Mutations in a minibinder against a bacterial four helix bundle protein

A tyrosine on one helix of the target, a bacterial four helix bundle protein, lay between a patch of leucines and a group of arginines at the site occupied by an 81-residue minibinder. Nothing was tested at the bench, and all structures and effects on binding described here were computed.

Target sequence: MEKTEYIFDFERLEVYQKSLEFLLSIYRITRPLPREYQFSLADQLRRAGLSILNNLAEGSGKLSKKEKAQFYKTSLNSARECVPMLTVLVREKQIVEGTHQTMREEVVHIANMLGRLIAALE

Starting binder sequence: SDADEDIEELIRLLLRLRFARPAGEASASDEARRAFRRAERIIRRLARDPENKEHAEQQVRLFLPPGSPAARALLEVARSS

Predicted structure:
Amino acid sequence: MEKTEYIFDFERLEVYQKSLEFLLSIYRITRPLPREYQFSLADQLRRAGLSILNNLAEGSGKLSKKEKAQFYKTSLNSARECVPMLTVLVREKQIVEGTHQTMREEVVHIANMLGRLIAALE
Amino acid sequence: SDADEDIEELIRLLLRLRFARPAGEASASDEARRAFRRAERIIRRLARDPENKEHAEQQVRLFLPPGSPAARALLEVARSS
Repeated sequence: MEKTEYIFDFERLEVYQKSLEFLLSIYRITRPLPREYQFSLADQLRRAGLSILNNLAEGSGKLSKKEKAQFYKTSLNSARECVPMLTVLVREKQIVEGTHQTMREEVVHIANMLGRLIAALE
Repeated sequence: SDADEDIEELIRLLLRLRFARPAGEASASDEARRAFRRAERIIRRLARDPENKEHAEQQVRLFLPPGSPAARALLEVARSS
């Protein structure tokens, strides 16, 4: 018996799917961090990652282009916030160079997709 | 592929619950109920280990509005397991 699942419109967006995978990557790298990071940098990185998705979902539900763009810009700002936090983690030897490179490329890709979404609304 | 996969699936389900909008769509309401039941089962499984229980509780608190009915119910599932 095949189970039919409802899929929200934003779940079909490539940028949402990539942002979800990025968020899961954040959880993978932050779970094992030393306890001193868990309530500071790790928490901040998780919240920034979540904010990307929340603002994509909120924006996709708006009817006006102006409101959509406002939410997508907030999503873009949240994606940009992840960059320095990932840099700190690699400089503190908490993630390896390869992981940092991969996640940075994910953020750049997400940011570019968000930029195109915002531009299309203008 | 065990607790990590459960945490990842829980995050996906919590996002669905966070954005569940039942207005005008019966299938969205059904999906929210199914997502809740799946999250409940995953949390019970994770709660068998104290460290995984803590992680599950952290995800519920992060992804769902504080004090929401879904958040309260799922946190109770974790604590009572």

The binder's first and third helices met this tyrosine, Y27, and the surrounding target surface, while its second helix lay beside the target's N-terminal loop. Each round mutated the binder and was compared with the best design so far.

In round 1, I11S was predicted to make the binder hold the target less tightly. Binder I11, in the first helix, had rested against target L24 and Y27. The variant could not be placed with confidence, but a small, polar serine probably left those nonpolar surfaces poorly covered.

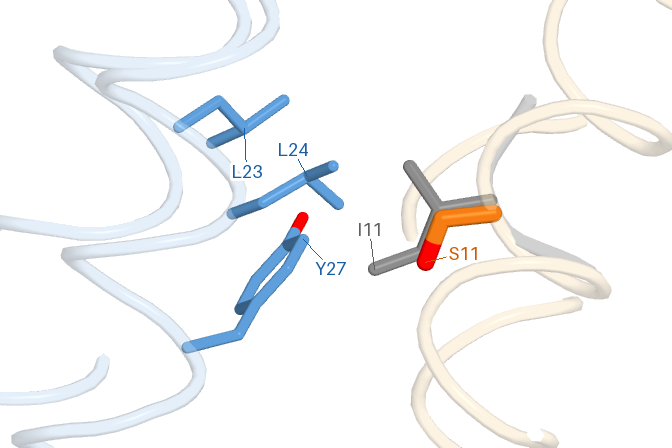
The I11S site beside target L23, L24 and Y27, with the old side chain in gray, the new one in orange and target residues in blue. These views use one predicted model apiece and draw its polar contacts as dashes; the text goes by what most predictions agree on, which may be fewer bonds.

The R38V variant of round 2 bound about as tightly as the best design so far in the model. In the second helix, binder R38 had formed a salt bridge with target E5 while lying near the like charge of target K3. Valine made no lasting contact, so an attraction and a repulsion may have been removed together.

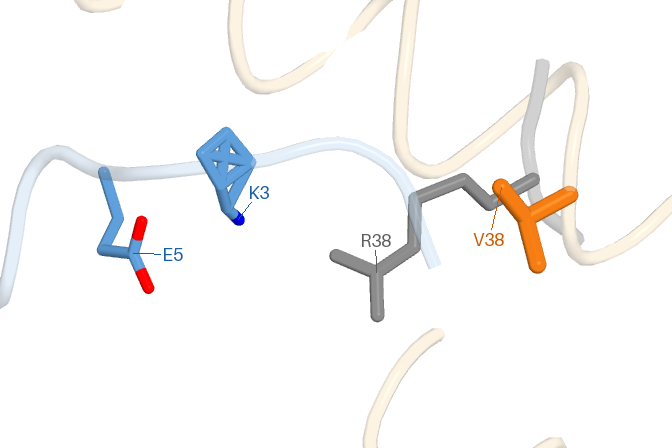
The R38V site with target K3 and E5.

With A20I, in round 3, the binder was expected to bind equally well. This loop position went from grazing target F8 to packing against it, but the extra nonpolar contact brought no evident benefit.

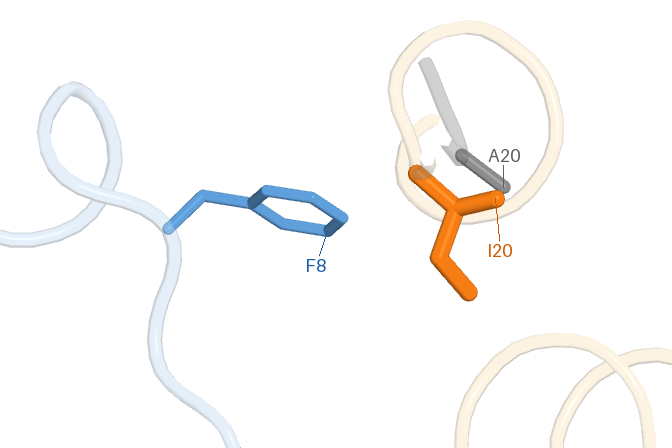
The A20I site with target F8.

Modeling in round 4 suggested that L15M, E25D and Q59R together loosened binding. Binder L15 had contacted target L53, binder E25 had brushed target Y6, and binder Q59 had both packed against and hydrogen bonded to target Y27. No reliable complex emerged. A flexible methionine or a new positive charge near the target's arginines could have been responsible, but neither was tested alone.

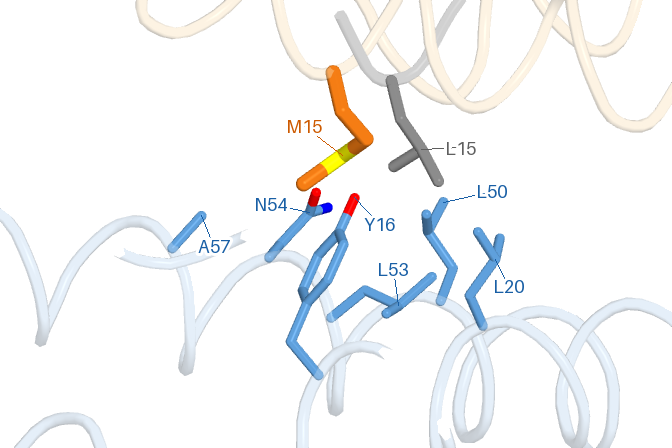
The L15M site with target residues including L20, L50 and L53.

For the S27A variant of round 5, the predicted strength of binding persisted. Neither serine nor alanine at this second-helix position kept a contact with the target.

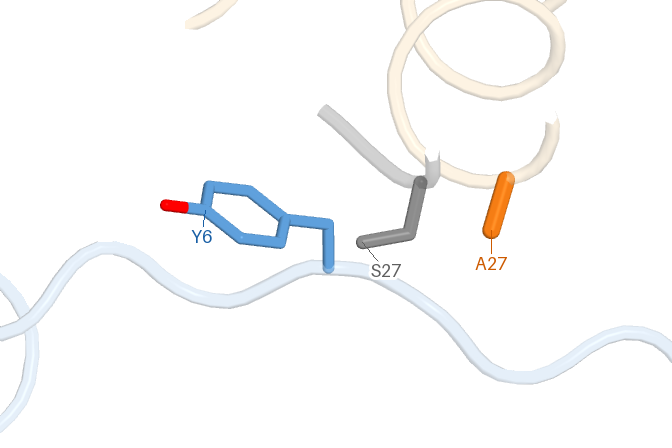
The S27A site with target Y6.

Round 6 combined D4N, R18N and L62Y, which made the binder adhere less tightly in the prediction. Binder D4 had paired with target R31, binder R18 had hydrogen bonded to target N54, and binder L62 had lain against target R47 and L50. The variant's placement was uncertain, and the loss could not be assigned among the two removed charges and the larger, more polar side chain at 62.

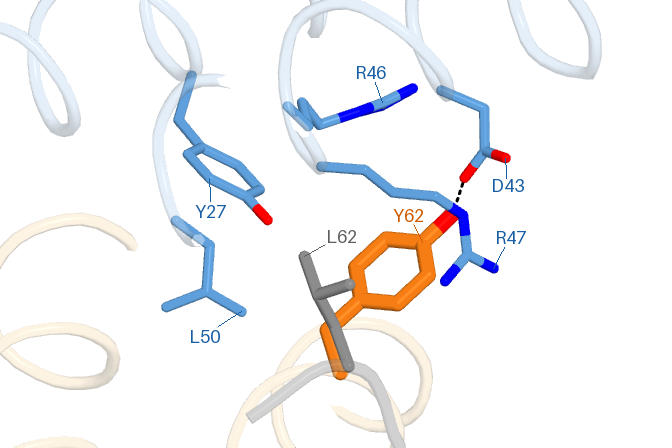
The L62Y site with target residues including R46, R47 and L50.

The L15F, R16M and F19D variant of round 7 was computed to bind less tightly than the best design so far, and its position was unresolved. These first-helix mutations enlarged the residue facing target L53, removed the charge that had paired with target E5 and E11, and replaced the ring resting on target F10, N54 and A57. Aspartate seemed a poor match for that largely nonpolar patch, although its effect was not isolated.

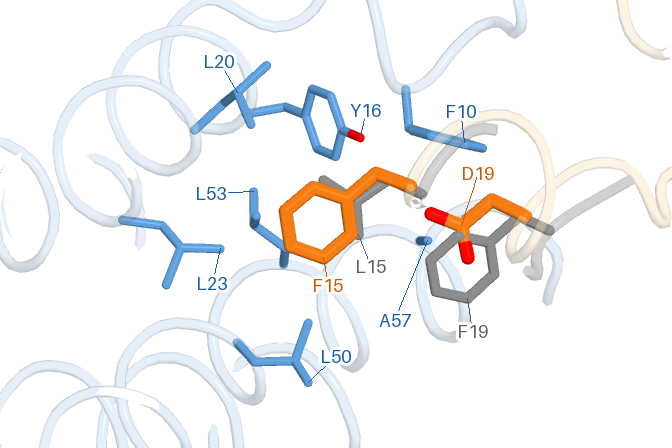
The L15F and F19D sites with target residues including F10, L53 and A57.

When A28W was made in round 8, predicted binding remained about the same. Like the alanine, the much larger tryptophan in the second helix found no stable contact with the target.

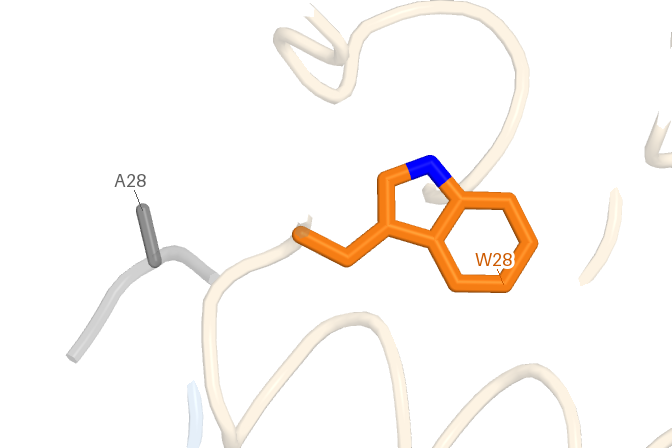
The A28W site, with the old binder laid onto the new pose and no target residue close enough to be drawn.

The calculation in round 9 indicated that D4P, R12Q and H55N weakened binding, and gave no trustworthy arrangement. Binder D4 and R12 had formed salt bridges with target R31 and E21, respectively, and binder H55 had leaned on target R31. A proline in the first helix, the lost charges or the loss of the ring at 55 could each have contributed.

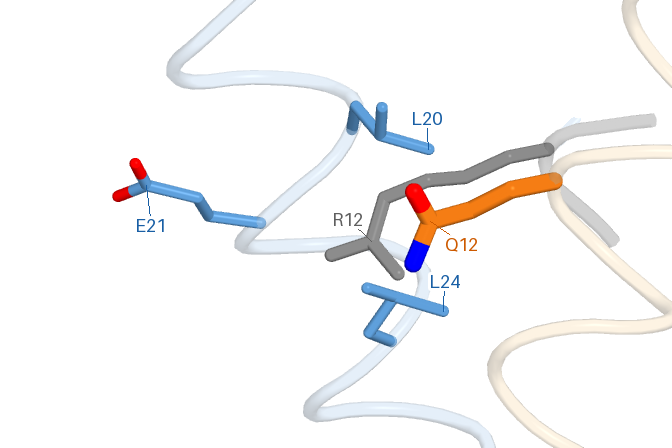
The R12Q site with target L20, E21 and L24.

For R18M, E25Y and L62K, in round 10, the modeled strength of binding fell, again without a dependable complex. Methionine could not reproduce the hydrogen bond from binder R18 to target N54, and tyrosine added bulk near target Y6. Lysine put a positive charge where leucine had met target R47 and L50, a plausible but unproven source of repulsion.

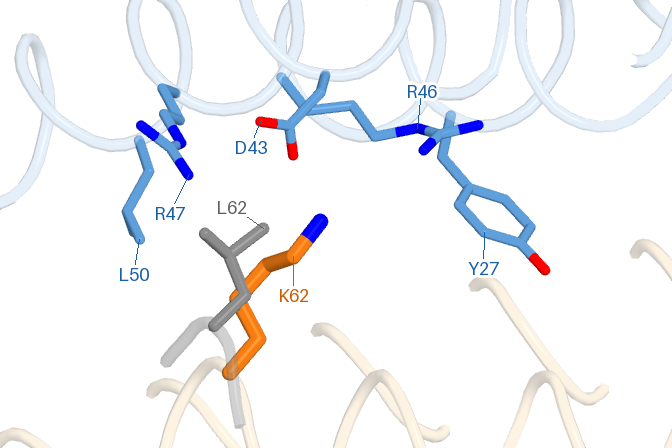
The L62K site with target residues including R46, R47 and L50.

In round 11, I11P was predicted to loosen the binder's hold, and the variant could not be docked with confidence. Proline offered less side chain to target L24 and Y27 and tends to disrupt helices. Together with I11S, this suggested that the position needed a sizable nonpolar residue on an intact helix.

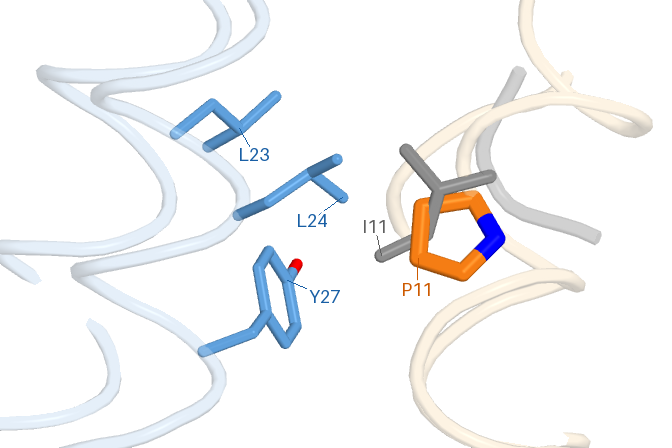
The I11P site with target L23, L24 and Y27.

The D4V variant of round 12 was modeled as binding about as tightly as the best design so far. Valine gave up the salt bridge to target R31 and made no regular contact in its place. That pairing therefore seemed dispensable, and its loss alone was unlikely to explain rounds 6 and 9.

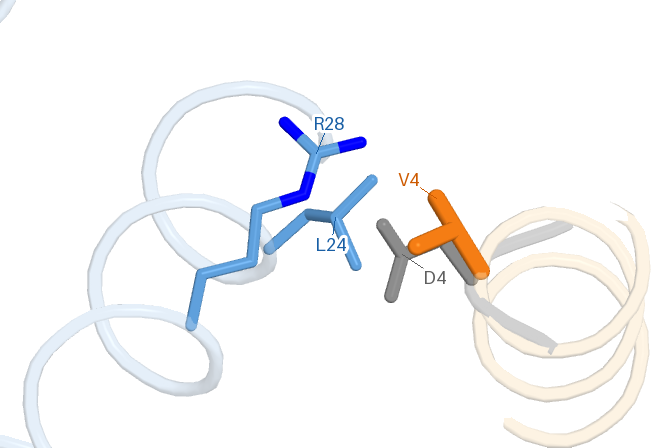
The D4V site with target L24 and R28, with the old binder laid onto the new pose.

With R18K, F19W and L62F, in round 13, the binder was expected to bind equally well. Binder K18 lost the hydrogen bond to target N54, W19 kept the old contacts and also reached target F8, and F62 still lay against target R47 and L50. Preserving each side chain's general character may have made the set tolerable, although gains and losses could also have cancelled.

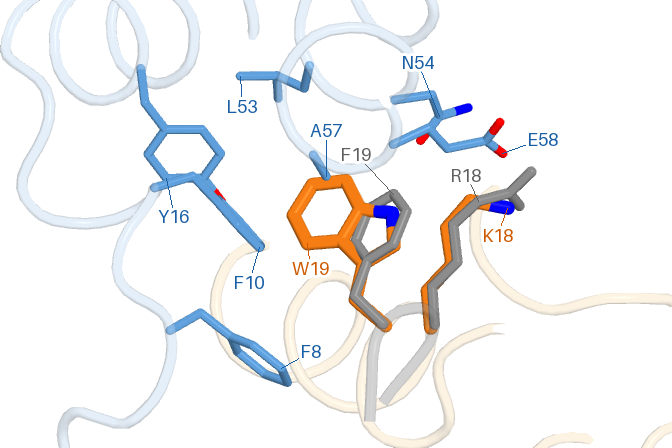
The F19W and R18K sites with target residues including F8, F10, N54 and A57.

The modeled complex in round 14 suggested that F63P did not appreciably change binding. Binder F63, in the third helix, had contacted target L23, Y27 and L50, whereas proline only skimmed L50. The contacts did not explain why this loss was tolerated.

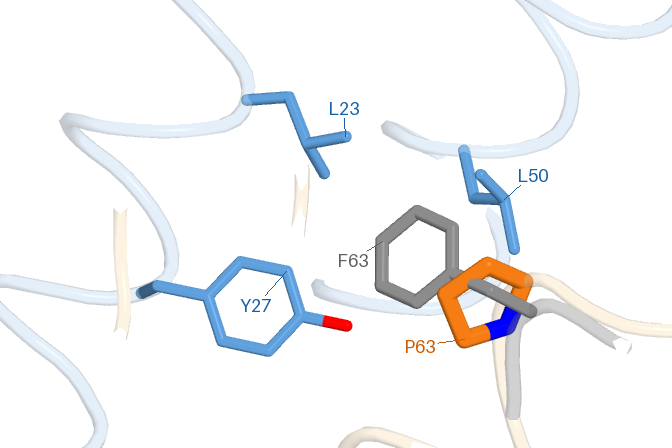
The F63P site with target L23, Y27 and L50.

For the H55F variant of round 15, the predicted strength of binding grew greatly. In the third helix, histidine had touched only target R31, whereas phenylalanine packed against target Y27, R31 and R46. The larger, nonpolar ring probably fitted better between the tyrosine and the arginines, whose long side chains and flat charged ends suit aromatic partners. The salt bridge from binder R12 to target E21 disappeared, as it had in several neutral rounds. H55F was carried forward.

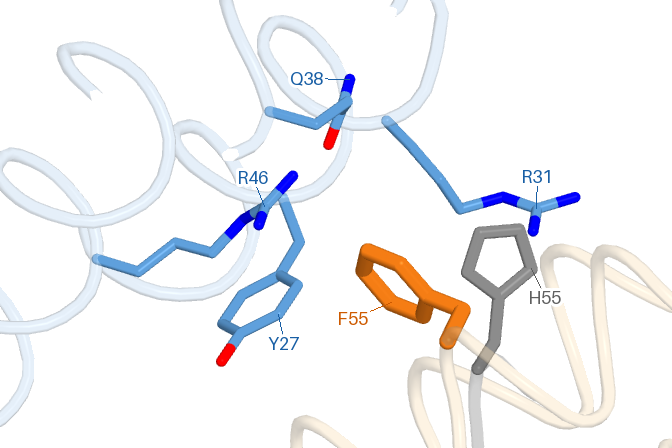
The H55F site with target Y27, R31, Q38 and R46.

Round 16 added E8D, R12K and E31S, which were predicted to make the binder grip more tightly. Binder D8 retained the contact with target L24 and the salt bridge to target R28, and K12, like the arginine, only grazed target L24. Binder E31 had rested on target Y6, while S31 hydrogen bonded to target E5. Elsewhere, binder R34 gained a salt bridge with target E5, and binder I11 reached target L23. Removing a negative charge near E5 may have helped, but no mutation could be credited individually. All three were carried forward.

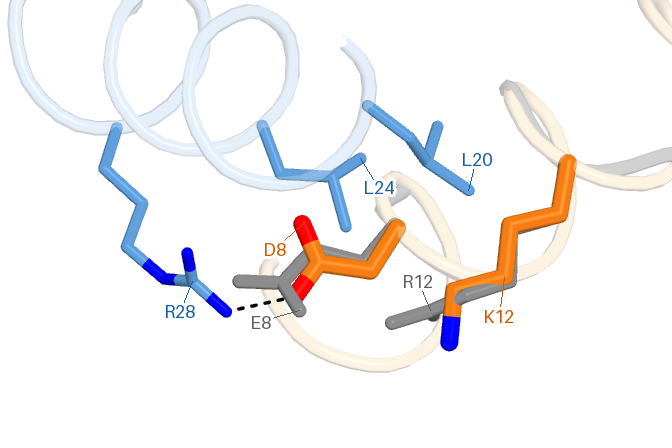
The E8D and R12K sites with target L20, L24 and R28.

The F55Y variant of round 17 was computed to bind far less tightly than the best design so far. Tyrosine kept the contacts with target Y27 and R31 but lost target R46, and binder I11 and R18 lost contact with target L23 and L50, respectively. The added hydroxyl may have been too bulky or too polar for the site, consistent with phenylalanine also outperforming the polar histidine. F55 was retained.

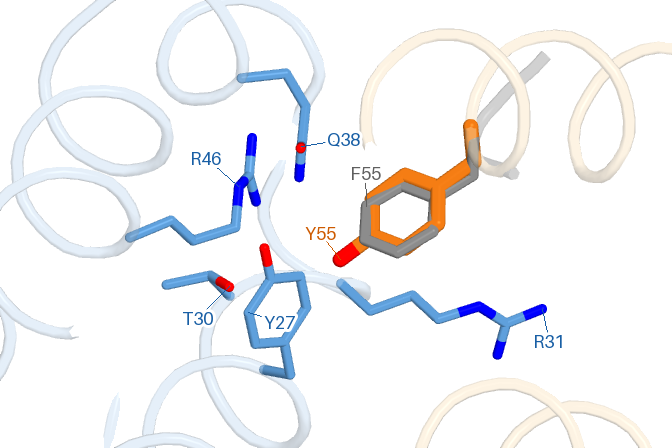
The F55Y site with target residues including Y27, R31 and R46.

When A3E, E25D and V77T were made in round 18, predicted binding stayed about level. Binder E3 gained a salt bridge with target R31, the shorter D25 drew back from target Y6, and position 77 remained out of contact. Binder R34 lost its salt bridge with target E5, so the changes may have offset one another. They were not kept.

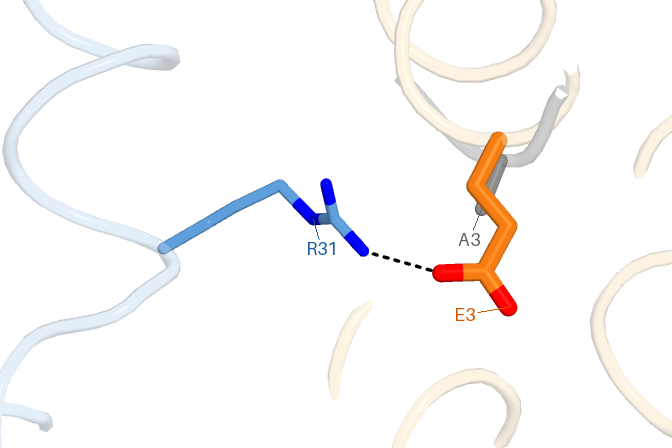
The A3E site with target R31.

The best design overall was that of round 16, carrying E8D, R12K, E31S and H55F. Its interface was modeled with confidence, and it was predicted to bind far better than the starting binder.

Final binder sequence: SDADEDIDELIKLLLRLRFARPAGEASASDSARRAFRRAERIIRRLARDPENKEFAEQQVRLFLPPGSPAARALLEVARSS

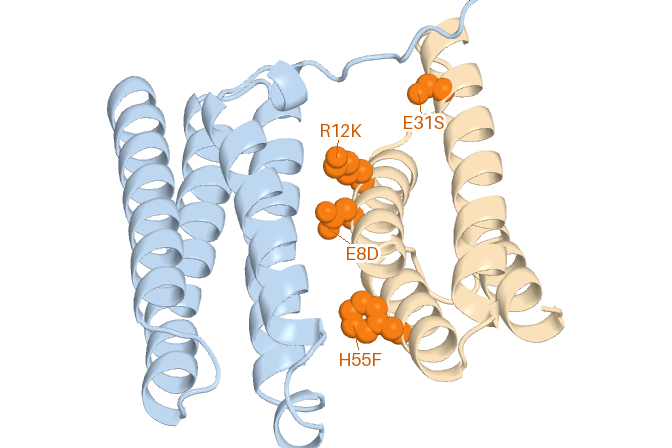
The whole final complex, with the target in pale blue, the binder in pale orange and side chains that differ from the start as orange spheres.

The predictions most clearly favored phenylalanine at binder position 55, against target Y27, R31 and R46, and a substantial nonpolar residue such as isoleucine at position 11, against target L23, L24 and Y27. They disfavored tyrosine or histidine at 55 and serine or proline at 11. Evidence from combined mutations, and therefore less certain, supported leucine at binder 15 against target L53, an aromatic ring at 19 against target F10 and A57, glutamine at 59 against target Y27, and leucine or phenylalanine at 62 against target R47 and L50. Variants that included a charge at 19, 59 or 62 fared worse.

Among the polar contacts, the favored design placed an acidic residue at binder 8 beside target R28, arginine at 18 beside target N54, and serine at 31 and arginine at 34 beside target E5. The salt bridges from binder positions 4, 12 and 38 appeared dispensable, and added bulk at 20 or 28 brought no predicted gain.